Q: The target is an arsenate reductase from Actinomycetota: MDYVAVNYRKEPPDEATLRDILGKLEDEPTALVRRDALFKKLELTDADVSTVDQIVETILANKMIMQRPVVVVGDTAIIGRPKERIRELLGG

The starting design is an 88-residue minibinder: MTRKELFKKFEENGFKIFPKLYDDGQISAIIKDKNGKEKLKLIFPFIDDKEKKEYKKAKTILERANAVEDFGEDLADIVEVRLEEANQ

Modelled complex:
Amino acid sequence: MDYVAVNYRKEPPDEATLRDILGKLEDEPTALVRRDALFKKLELTDADVSTVDQIVETILANKMIMQRPVVVVGDTAIIGRPKERIRELLGG
Amino acid sequence: MTRKELFKKFEENGFKIFPKLYDDGQISAIIKDKNGKEKLKLIFPFIDDKEKKEYKKAKTILERANAVEDFGEDLADIVEVRLEEANQ
């Protein structure tokens, strides 16, 4: 199967996709939730997004809060910001 | 280096970018090397209906990157780093 047909095995982020990313993520799980204006607008605190279950629920309810880009190589994932993180992954 | 020059060099090094736009506005991409081996998978932000329309009009990865700035910025960073690693 090629990328388009079985791309990533998944459609846009659903619960299974988010849990797969979190299982591969070298960053702390909570880093997948953006700490930006939306986080503040939703009146979230770090305690609200400290567990994998909380993180998944938060992102599923507010997909725009998901941190980006997520870069996946094999069984490893990182958040590709700042650009130096991508260098660490690819050069590593 | 311009985004156009960057993407051109990326292709000259044998890399190919396979983007996908989902119905809900998310963009993802796979980057493969000259042997067809998947090197990276990328997950980008969701885009609104206006951006989605402009993305769909675009025919090349460069045009898509220019049509959706957040996608273009993130993709250019990744392409730059991948190209740097390939030339070491």

How does it sit?

A: Its third strand pairs with the target's strand at Val70 and Val72. Its fourth helix lies along the target helix bearing Lys83, Ile86, Arg87 and Leu90, and its loops reach the target's Pro12, Pro13 and Lys63. All structures and binding effects here are computed, not measured, and may be mistaken.

Q: Binder Glu85, in the fourth helix, rests against target Leu90. Does Glu85→Pro gain or lose affinity?

A: It is predicted to lose a great deal, and no reliable binding position emerges. Proline lacks a backbone NH and probably disrupts the helix.

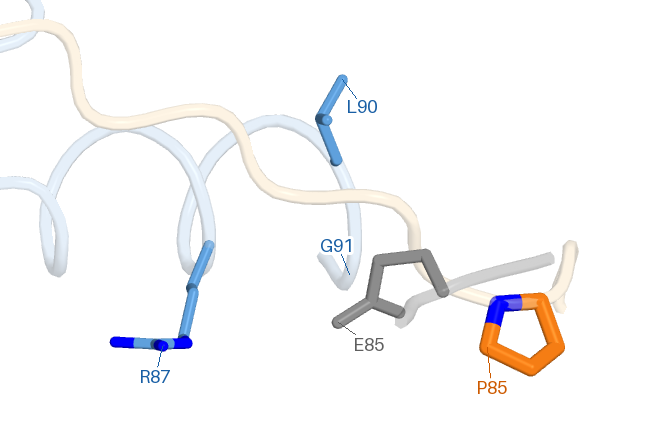
Glu85→Pro is laid onto the earlier pose near target Arg87, Leu90 and Gly91, with the old side chain gray, the new one orange and target residues blue. The close-ups each come from a single predicted structure, whose polar contacts are dashed; the discussion ignores those that don't recur across predictions.

Q: Binder Val81 nestles against target Lys83, Ile86 and Arg87. Would Val81→Ile strengthen binding?

A: No, predicted binding stays about the same. Isoleucine meets the same residues, so its extra carbon seems to add little.

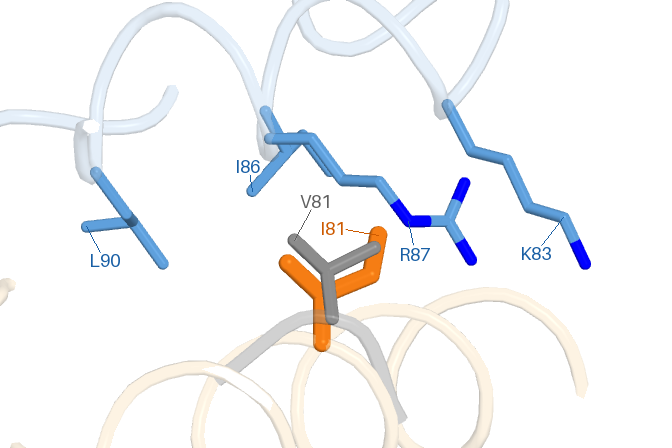
Val81→Ile is shown with target Lys83, Ile86, Arg87 and Leu90.

Q: In the same helix, binder Asp74 touches target Pro69 and forms a salt bridge with target Arg81. Would Asp74→Leu loosen the grip?

A: Yes, the modelled grip loosens, and the binder's placement becomes uncertain. Leucine cannot pair with arginine, which likely matters beside this positively charged loop.

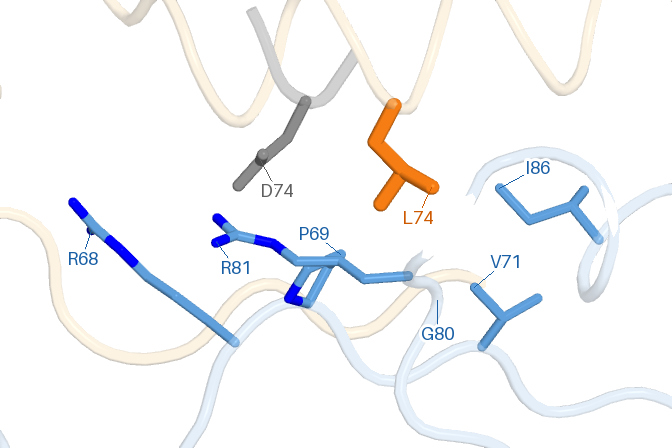
Asp74→Leu is shown with target Arg68, Pro69 and Arg81.

Q: Further along, binder Glu84 makes a salt bridge with target Arg87. Does Glu84→Gln gain or lose affinity?

A: Neither; predicted affinity is conserved. Glutamine hydrogen-bonds to that arginine, so a neutral polar partner apparently suffices.

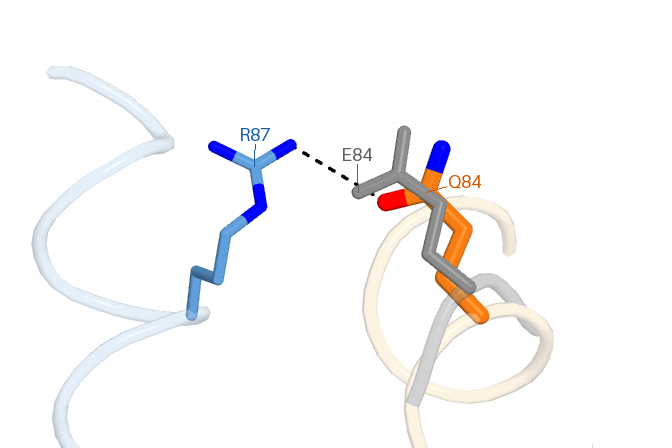
Glu84→Gln is shown with target Arg87.

Q: Binder Lys39, on the third strand, only grazes target Val73. Would Lys39→Val make binding stronger?

A: Yes, predicted binding strengthens, and this mutant becomes the running best. Valine is just as peripheral, but the binder shifts: its Leu42 moves from target Val71 to Pro69, its Phe44 meets target Arg68, and its Pro45 meets target Met66. Valine favors strands, so it may help by steadying this one.

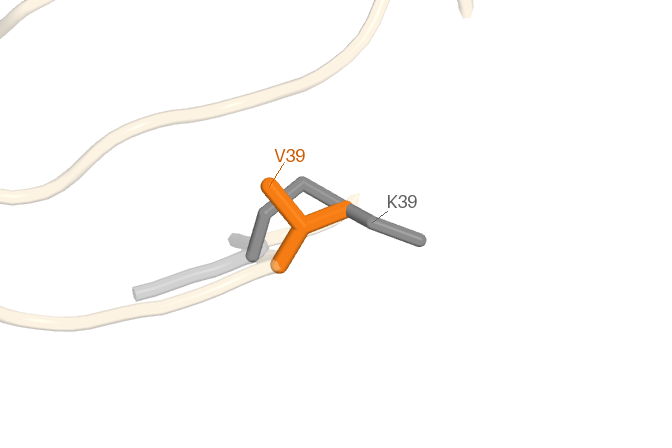
Lys39→Val is shown, with no target residue near enough to draw.

Q: On that strand, binder Leu40 touches target Leu90, while binder Ile43 touches target Ile21 and shares a backbone hydrogen bond with target Val70. Would Leu40→Phe with Ile43→Ala cost grip?

A: Yes, the predicted grip loosens sharply, leaving no dependable pose. Phenylalanine may crowd the interface and alanine may leave a hollow, but their effects cannot be separated.

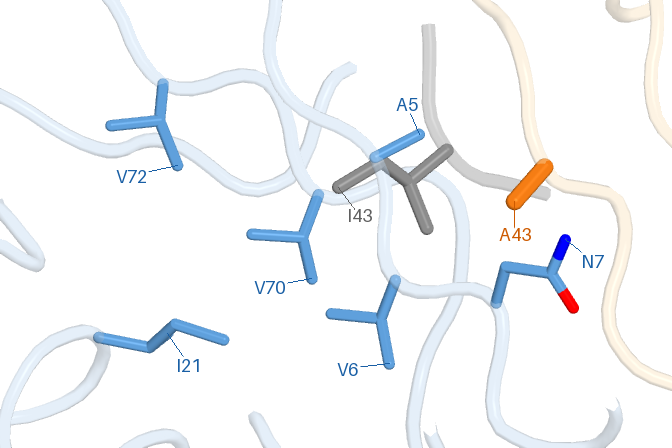
Ile43→Ala is shown with target Ile21, Val70 and Val72.

Q: Back at binder Glu85, against target Leu90, does Glu85→Val gain or lose affinity?

A: It gains predicted affinity and joins Val39 in the running best. Valine touches the same leucine, and a nonpolar side chain probably suits that neighbor better than a charged one, provided the helix stays intact.

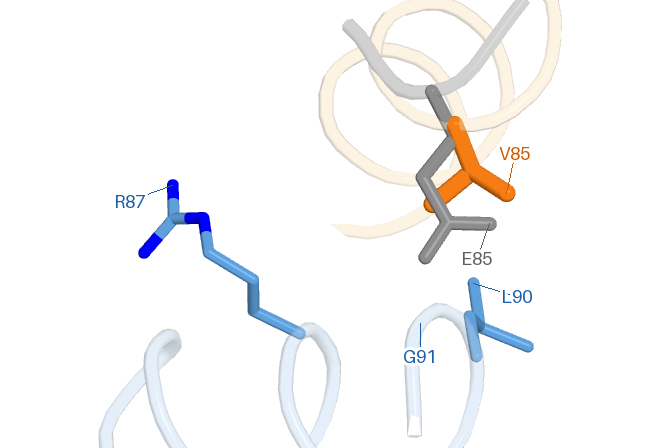
Glu85→Val is shown with target Arg87, Leu90 and Gly91.

Q: Binder Val81 now contacts target Lys83, Ile86, Arg87 and Leu90. Would binding get stronger with Val81→Phe?

A: No, it is expected to weaken instead. The ring keeps those partners except Leu90. Binder Asp24, Asp77 and Ile78 also lose contacts with target Lys63, Lys83 and Val71, respectively. A site that accepts isoleucine may be too tight for phenylalanine.

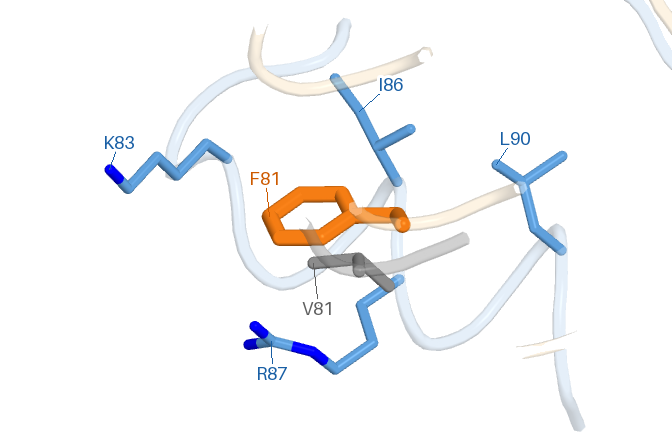
Val81→Phe is shown with target Lys83, Ile86, Arg87 and Leu90.

Q: Binder Ile43 lies against target Ile21 and bonds to the backbone of target Val70. Would the Ile43→His mutant lose grip?

A: Yes, its computed grip loosens. Histidine keeps both interactions and also leans on Val70, but other contacts rearrange, with binder Phe44 leaving target Arg68. A polar ring probably suits this greasy spot less well than isoleucine.

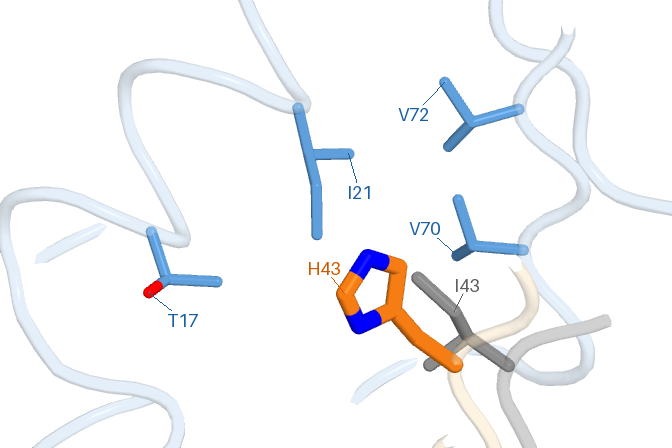
Ile43→His is shown with target Thr17, Ile21, Val70 and Val72.

Q: In the fourth helix, binder Ile78 touches target Val71 and Ile86, and binder Val81 touches target Lys83, Ile86, Arg87 and Leu90. Does Ile78→Gly with Val81→Ile gain or lose affinity?

A: Predicted affinity falls steeply, and the binder cannot be placed with confidence. Val81→Ile alone makes little difference in the starting design, so suspicion falls on glycine, which removes a nonpolar side chain and tends to destabilize helices.

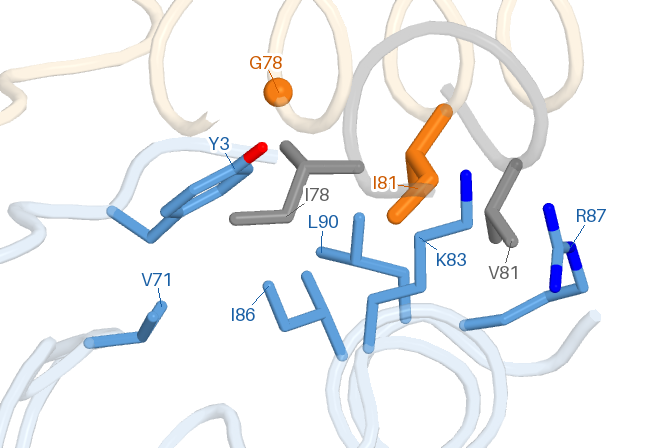
Ile78→Gly and Val81→Ile are shown with target Val71, Lys83, Ile86, Arg87 and Leu90.

Q: Binder Leu42, on the third strand, touches target Pro69, and binder Phe46, in the following loop, touches target Pro13, Lys63 and Met66. Would Leu42→Met with Phe46→Ala strengthen binding?

A: Yes, modelled binding strengthens, and both swaps enter the running best. Methionine stays on Pro69, while alanine touches target Lys63 and Met64 and makes a backbone hydrogen bond with that lysine. Binder Gln26 picks up target Pro13, and binder Ile43 picks up target Met66. A smaller side chain may let the loop settle closer, though either swap could be responsible.

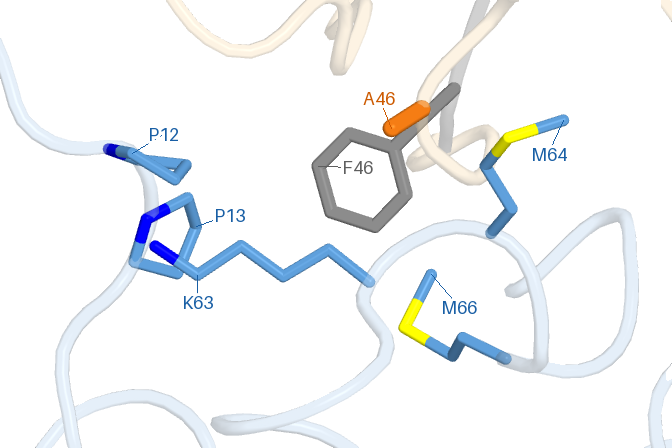
Phe46→Ala is shown with target Pro13, Lys63, Met64 and Met66.

Q: Binder Lys41 pairs backbone to backbone with target Val72. Would Lys41→Leu loosen the grip?

A: No, the predicted grip holds about steady, and lysine stays. Leucine keeps the backbone bond and adds contact with target Tyr8 and Val72, but binder Asp74 loses its salt bridge to target Arg81. The changes may cancel.

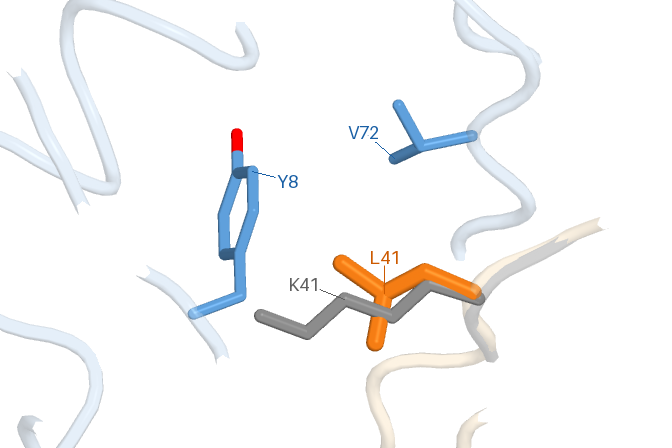
Lys41→Leu is shown with target Tyr8 and Val72.

Q: Binder Pro45, in the loop, sits against target Met64, Met66 and Arg68. Does Pro45→Asp gain or lose affinity?

A: It is predicted to lose heavily, although aspartate still touches Arg68 and forms salt bridges with target Arg34 and Arg81. Its methionine contacts vanish, and binder Asp23 ends up near the like-charged target Glu11. Proline's rigidity and nonpolar surface probably matter more than the new charge pairs.

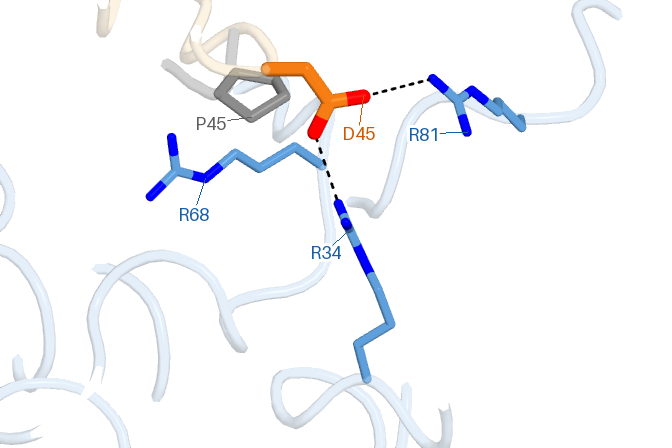
Pro45→Asp is shown with target Arg34, Arg68 and Arg81, the old binder laid onto the new pose.

Q: Binder Arg82, in the fourth helix, leans on target Leu90. Would Arg82→His make binding stronger?

A: No, computed binding is about the same. Histidine also reaches that leucine, and small gains and losses nearby seem to balance.

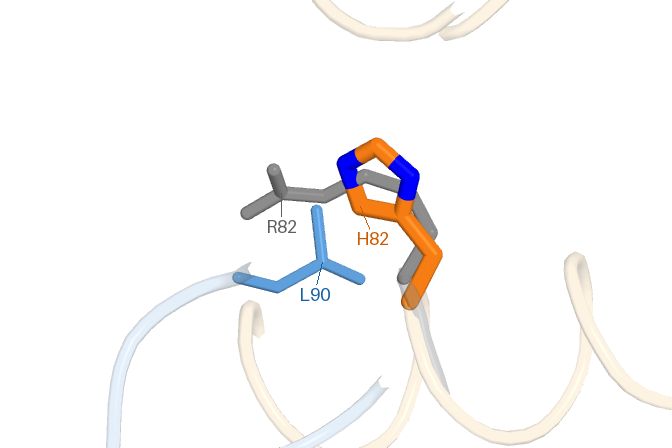
Arg82→His is shown with target Leu90.

Q: Binder Leu40 meets target Leu90 from the strand. Would the Leu40→Met mutant lose grip?

A: Yes, its grip is predicted to loosen. Methionine keeps Leu90 and adds target Val71 and Val73, but binder Met42, Phe44 and Val81 lose target Pro69, Arg68 and Leu90, respectively. The longer side chain may nudge its neighbors out of place.

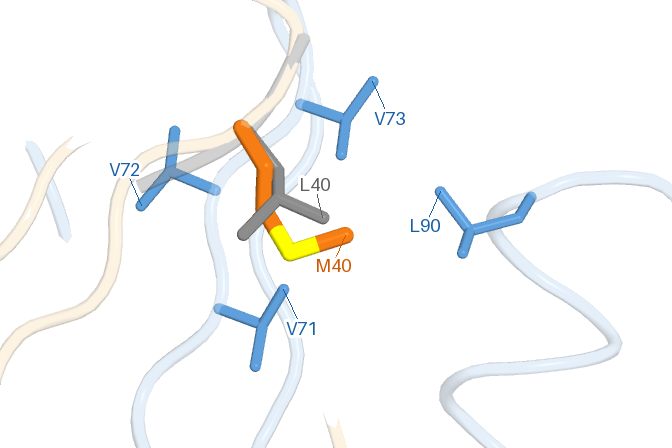
Leu40→Met is shown with target Val71, Val73 and Leu90.

Q: Returning to binder Arg82, beside target Leu90, does Arg82→Val gain or lose affinity?

A: Neither; expected affinity is conserved, and arginine stays. Valine scarcely reaches the leucine, which suggests this contact contributes little.

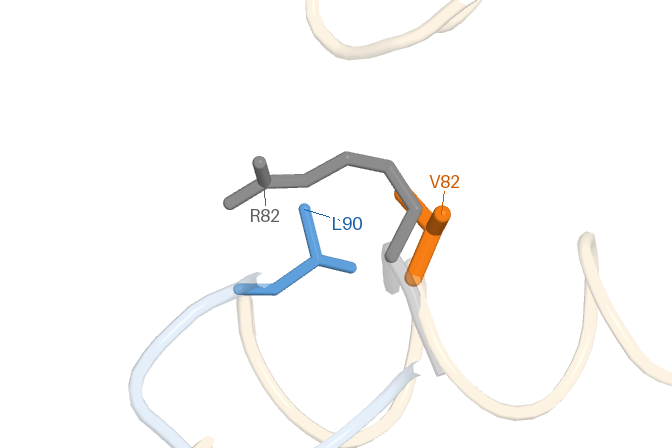
Arg82→Val is shown with target Leu90.

Q: Binder Glu73, also in that helix, just brushes target Arg68. Would Glu73→Asp strengthen binding?

A: No, predicted binding hardly changes. The shorter aspartate makes no lasting contact with the target, and there is probably little to lose here.

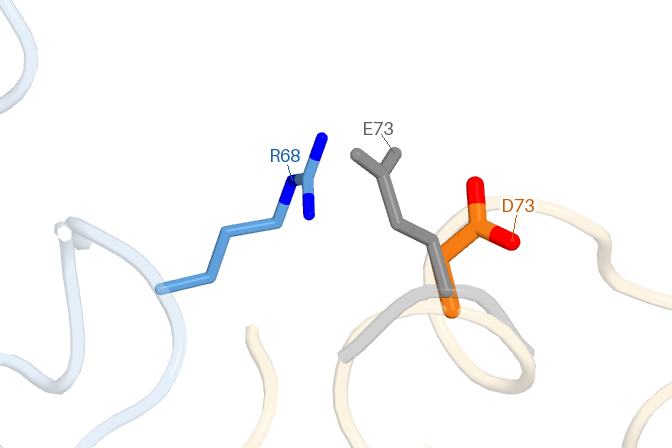
Glu73→Asp is shown with target Arg68.

Q: Which design comes out best overall?

A: The one carrying Lys39→Val, Leu42→Met, Phe46→Ala and Glu85→Val. It is predicted to bind far better than the start, with a confidently modelled interface. Its sequence is: MTRKELFKKFEENGFKIFPKLYDDGQISAIIKDKNGKEVLKMIFPAIDDKEKKEYKKAKTILERANAVEDFGEDLADIVEVRLEVANQ

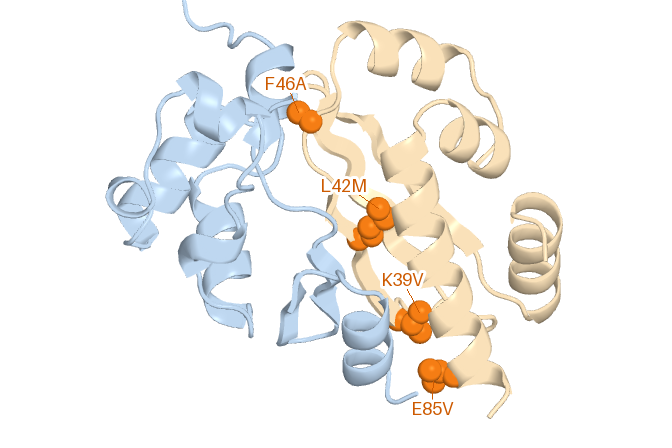
The final complex shows the target in pale blue and the binder in pale orange, with side chains that differ from the start as orange spheres.

Q: What does this target want from a binder?

A: The predictions favor a strand that pairs with target Val70 and Val72, carrying valine at binder position 39, leucine at 40 and isoleucine at 43. In the next loop they favor Pro45 against the target's methionines, and Ala46 in combination with the strand's Met42.

On the binder's helix, they favor an acidic Asp74 facing target Arg68 and Arg81, and branched nonpolar side chains at 78, 81 and 85 against target Val71, Ile86 and Leu90. Binder positions 41, 73, 82 and 84 tolerate the swaps tried.

They disfavor proline at 85, probably glycine at 78, a bulky ring at 81, leucine at 74, histidine at 43, methionine at 40 and aspartate at 45. Extra contacts at one position can come with weaker predicted binding when the rest of the interface is disturbed.